Side-chain variants of a nanobody against a Chloroflexota peroxiredoxin

A surface made largely of loops, polar side chains and exposed backbone poses a chemical problem: a binder must replace the hydrogen bonds these groups make with water while fitting the scattered nonpolar patches between them. Here that surface belongs to a thioredoxin-dependent peroxiredoxin from Chloroflexota. All structures and binding effects are computed predictions, not experimental measurements.

Target: MVLNLGDKAPDFNLKSTDGSNISLDSLKGNKTILYFYPKDDTPGCTIEACEFRDSNEELQKLNVTVLGVSPDDEESHQQFTNKFGLNFPLLADPGAELAKTYGAWGERERQGKIIVGILRTTFAIDENGYISNIWPKVSPEGHAKEIIDWVKEN

Starting nanobody: QVQLVETGGGLVQPGGSLRLSCTASGFTFSDFKMRWVRQAPGKGLEWLSGINKYGDYKTYADSVKGRFTISRDNAKNTLYLQMNSLQPDDTAVYFCAALGIGRDEEDGLPALLNYWGQGTQVTVSS

Numbering is sequential along each chain and follows no antibody scheme. The binder's CDR1 and CDR2 face target K28–N30 and K61–T65, while CDR3 reaches target T17, D18, I22, S26 and residues from Q78 to P89. Each trial is compared with the working design, the best so far.

1. I51L and K58T alter CDR2, where I51 grazes target N63 and K58 makes no lasting contact. Predicted affinity rises, and both edits are carried forward. Neither new side chain adds a contact, although the binder's L45 backbone gains a hydrogen bond to target K28 and binder L112 meets target T65. The benefit may be indirect and cannot be assigned to either edit.

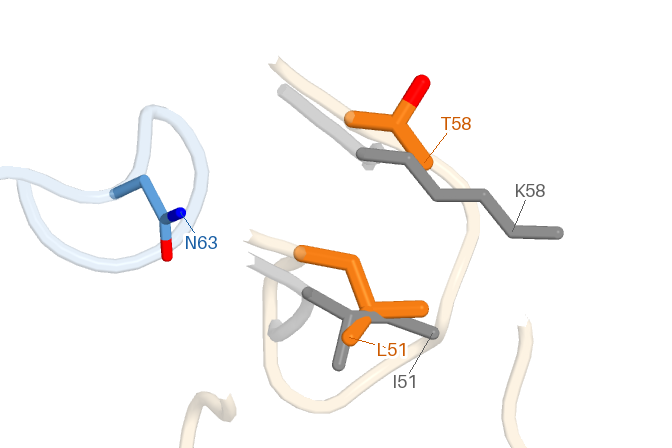
I51L and K58T are shown with target N63, with old side chains gray, new ones orange and target residues blue. The close-ups each come from a single predicted structure, whose polar contacts are dashed; some don't hold up in repeat predictions, and the text doesn't count them.

2. L99K replaces a CDR3 leucine that rests against target N30. The edit is predicted to weaken binding greatly and is dropped. The variant cannot be placed reliably on the target; one plausible cause is the cost of partly burying a charge.

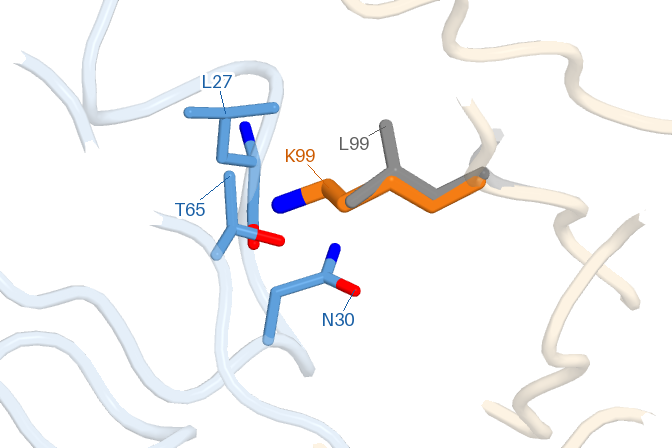
L99K is overlaid on the earlier design's pose beside target L27, N30 and T65.

3. L51R and R103S change residues that only brush the target, at N63 and at L86 and N87 respectively. Predicted affinity falls sharply, and neither edit is kept. No dependable binding geometry emerges. Losing such faint contacts hardly explains this, though arginine may fit poorly within the nanobody at position 51.

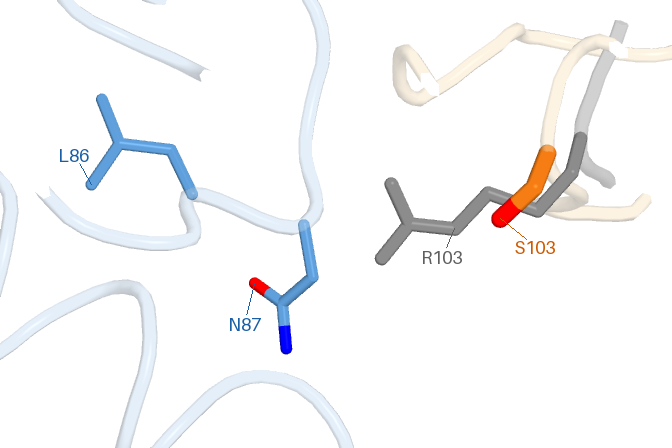
R103S is shown with target L86 and N87.

4. K33R exchanges a CDR1 lysine that lies against target N63 and hydrogen-bonds to its backbone and to target T65. Predicted affinity rises greatly, and R33 enters the working design. Arginine keeps those contacts and adds hydrogen bonds to target N30, Q60 and the V64 backbone. Its broad guanidinium group probably bridges acceptors that a single amine cannot reach together. A like-charge approach between binder D104 and target D18 also disappears.

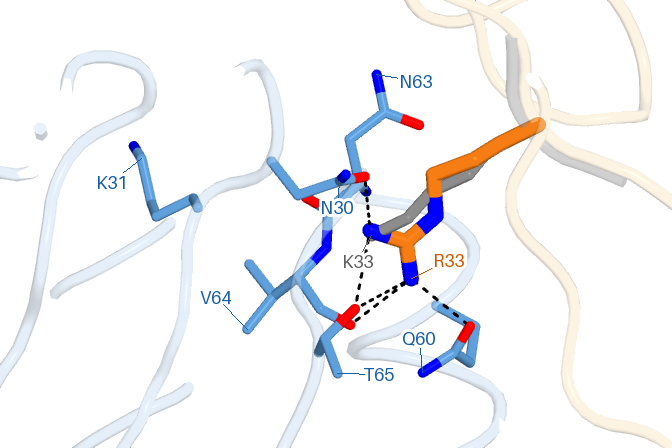
K33R is shown among target N30, K31, Q60, N63, V64 and T65.

5. R33M replaces that bridging arginine, and N52D changes a CDR2 asparagine that hydrogen-bonds to the target K61 backbone and, through its own backbone, to target N63. The pair is predicted to weaken binding severely and is discarded. No reliable pose remains. Neither new side chain normally donates hydrogen bonds, so either could leave target carbonyls unpaired.

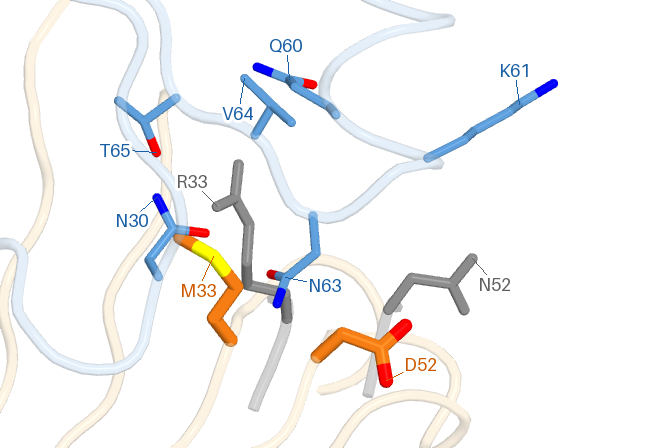
R33M and N52D appear with target N30, Q60, K61 and N63–T65.

6. G50Q adds a side chain where CDR2 skims target N63. Predicted affinity falls steeply, so glycine stays. Q50 contacts target N63 and hydrogen-bonds to the target G29 backbone, but binder R33 and W47 lose their bonds to target N30 and N128, respectively. The added bulk seems to displace its neighbors.

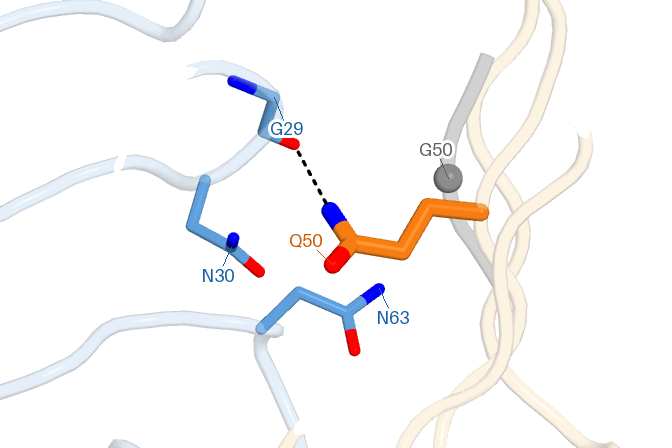
G50Q is shown with target G29, N30 and N63.

7. L51I restores the starting isoleucine near target N63, and D107R reverses a CDR3 charge at the fringe of target N82. Together they are predicted to strengthen binding, and both are kept. I51 still only grazes the target, while R107 lightly touches target D18, Q78 and N82. A positive charge near acidic D18 may help, but its contribution is not isolated.

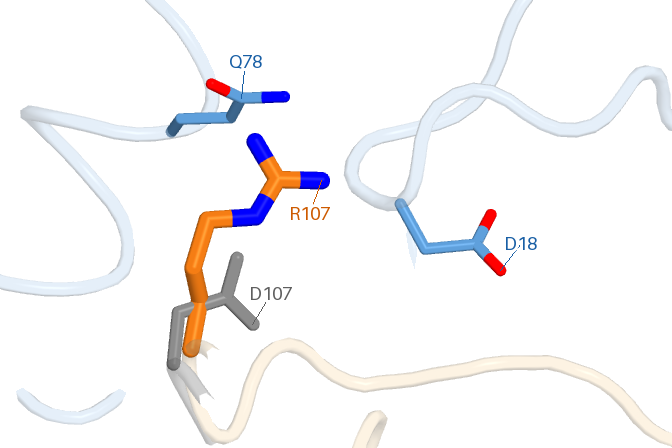
D107R appears beside target D18 and Q78.

8. R33I replaces the arginine, now hydrogen-bonded to target N30, T65 and the backbones of N63 and V64. Predicted affinity falls, and R33 stays. Isoleucine retains only packing against target N63, suggesting that nonpolar contact cannot substitute for hydrogen bonding here.

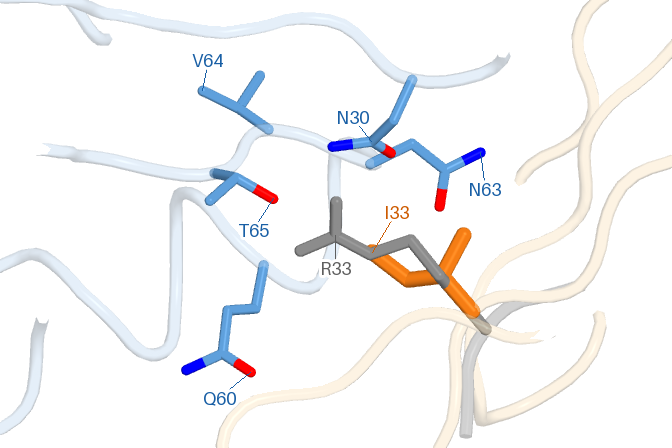
R33I is shown with target N30, Q60 and N63–T65.

9. Y57R changes a CDR2 tyrosine lying across target L62 and N63, while R103Q changes a CDR3 arginine resting on target N87. A large fall in predicted affinity rules out the pair. R57 contacts only target L62, Q103 has no stable partner, and binder R33 loses its bond to target N30. Loss of the aromatic ring may unsettle this region, although the edits are not separated.

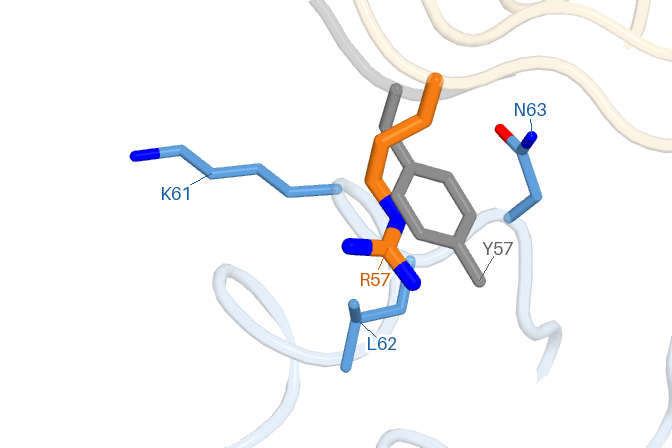
Y57R appears with target K61, L62 and N63.

10. R33S shortens the arginine linking target N30 to N63–T65, and N114S shortens a CDR3 residue bonded to the target S26 backbone. Predicted affinity is about unchanged, and the working design stands. S33 hydrogen-bonds to target N30, and S114 preserves the bond to target S26. Since serine and arginine both make the N30 bond that isoleucine lacks, it may be especially valuable, though compensation by N114S is possible.

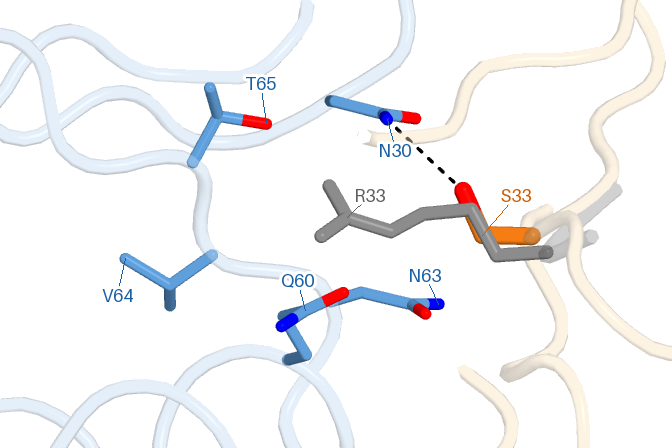
R33S is shown among target N30, Q60 and N63–T65.

11. Y57E replaces the ring on target L62 and N63, and L109I reshapes a CDR3 leucine touching target T17, D18 and Q78. These edits are predicted to weaken binding and are set aside. I109 keeps the same partners, whereas E57 only skims target K61 and N63, and binder R33 loses its bond to target N30. The contacts point tentatively to position 57.

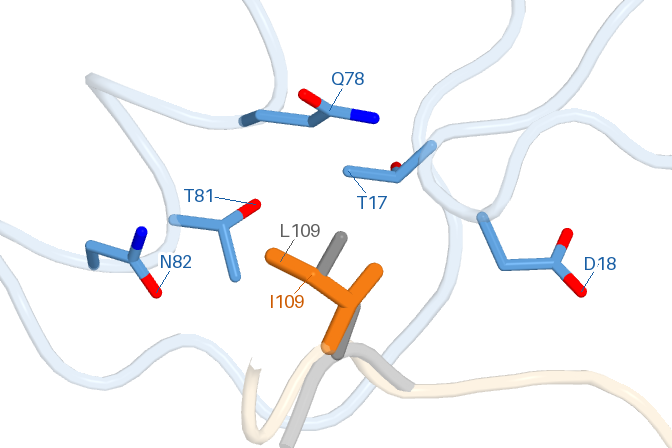
L109I appears with target T17, D18, Q78, T81 and N82.

12. N52E alters the asparagine bonded to target K61 and N63, while L112W enlarges a CDR3 leucine seated on target I22. Predicted affinity falls greatly, and both are dropped. The modelled complex is too uncertain to interpret. An acid facing a backbone carbonyl, an oversized indole, or both could be responsible.

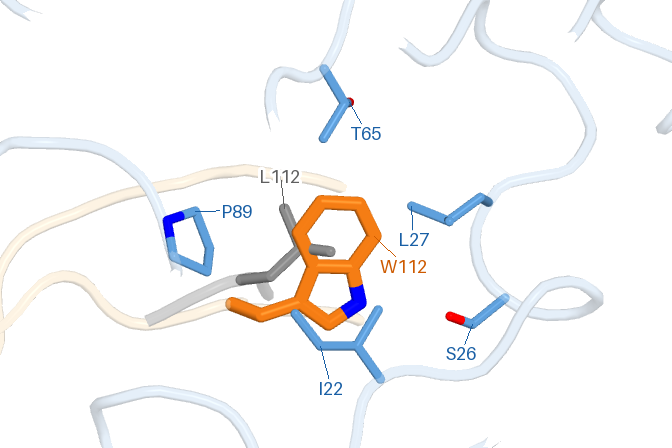
L112W is shown with target I22, S26, L27, T65 and P89.

13. Y57I and L99F change the tyrosine on target L62 and N63 and the leucine on target N30. The combination is predicted to weaken binding substantially and is not kept. F99 reaches target L27, N30 and T65, but I57 holds only target L62, and binder R33 and N52 lose packing against target V64 and K61. Crowding at 99 or reduced coverage at 57 may outweigh the new contacts.

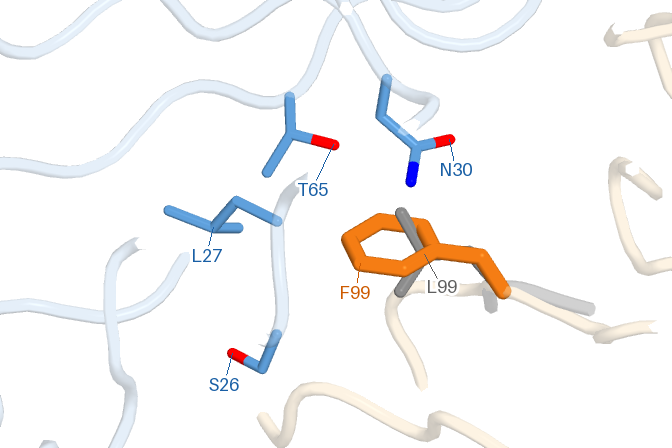
L99F appears beside target S26, L27, N30 and T65.

14. R103L alone replaces the arginine resting on target N87. Predicted affinity holds roughly steady, and R103 is retained. Leucine makes no lasting target contact, so this interaction appears dispensable. That shifts suspicion in trials 3 and 9 toward L51R and Y57R, without proving either responsible.

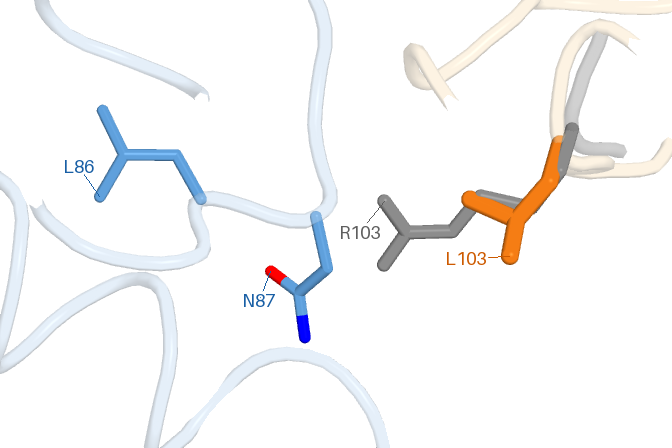
R103L is shown with target L86 and N87.

15. N52W and N114F put aromatic rings in place of asparagines bonded to the backbones of target K61 and S26. Predicted affinity falls, and the asparagines stay. W52 lies against target E57, Q60 and K61, and F114 against target S26 and L27. Both positions lose their hydrogen bonds, and binder R33 loses those to the target backbone, a cost the extra packing apparently cannot repay.

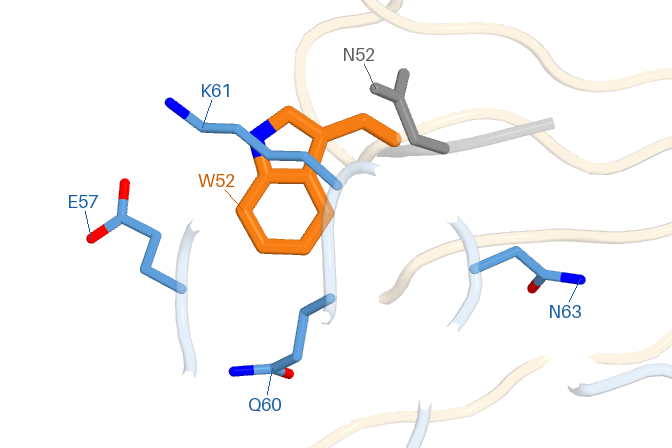
N52W appears with target E57, Q60, K61 and N63.

16. I101V trims a CDR3 residue that brushes target Q60, N87 and P89, while A111L enlarges one touching target D18. There is little change in predicted affinity, and neither is adopted. V101 settles against target Q60 and L111 still meets target D18, suggesting some latitude in aliphatic size.

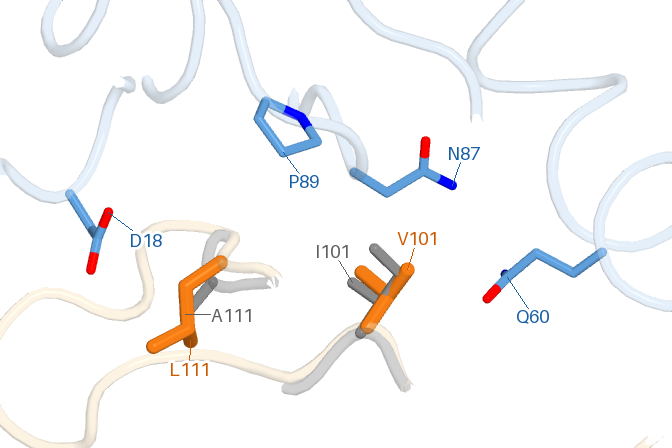
I101V and A111L are shown with target D18, Q60, N87 and P89.

17. Y57S shrinks the tyrosine on target L62 and N63, and D104I replaces a CDR3 acid at the edge of target D18. The pair is predicted to weaken binding greatly and is discarded. S57 only grazes target K61 and N63, and I104 finds no steady partner. Lost tyrosine packing is again a plausible cause, though D104I may contribute.

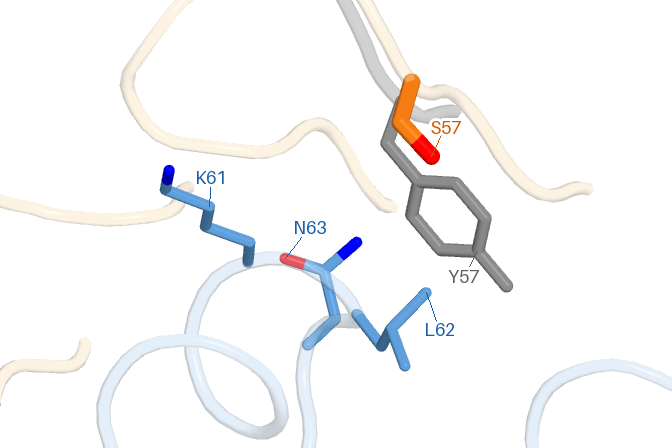
Y57S appears beside target K61, L62 and N63.

The best design overall comes from trial 7. It differs from the start by K33R, K58T and D107R, and has much higher predicted affinity and a confidently modelled interface.

Final nanobody: QVQLVETGGGLVQPGGSLRLSCTASGFTFSDFRMRWVRQAPGKGLEWLSGINKYGDYTTYADSVKGRFTISRDNAKNTLYLQMNSLQPDDTAVYFCAALGIGRDEERGLPALLNYWGQGTQVTVSS

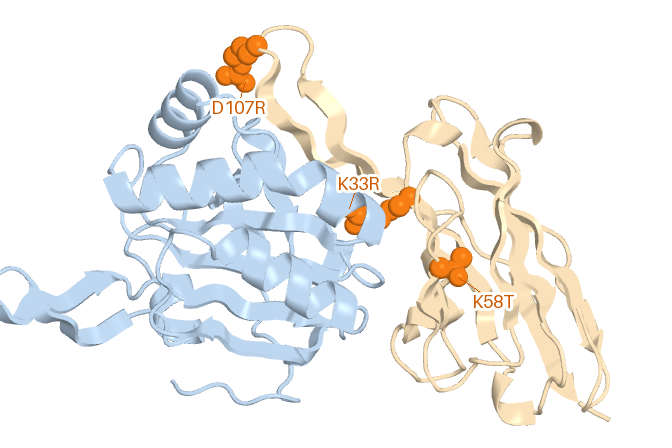
The final complex shows the target in pale blue and the binder in pale orange, with side chains that differ from the start as orange spheres.

For this target, the predictions favor hydrogen-bond donors matched to exposed backbone and polar side chains. The clearest case is binder R33, which links target N30 to N63–T65. Binder R35, N52 and N114 engage the backbones of target K28, K61 and S26, respectively, and serine can make the same bond at 114. The binder's framework adds backbone bonds from L45 and W47 to target K28 and N128.

Around these bonds, the predictions favor glycine at binder position 50 and leucine at 99. Paired edits, which are less conclusive, support tyrosine at 57 over target L62 and N63, leucine at 112 against target I22, and arginine at 107 near target D18. Binder L109 and P110 extend the CDR3 contact surface, while positions 101, 103 and 111 appear tolerant. The predictions disfavor a purely nonpolar side chain at 33, bulk at 50, a positive charge at 99 and, more tentatively, acids or a large ring at 52. Added contact is not expected to help when it displaces the existing hydrogen bonds.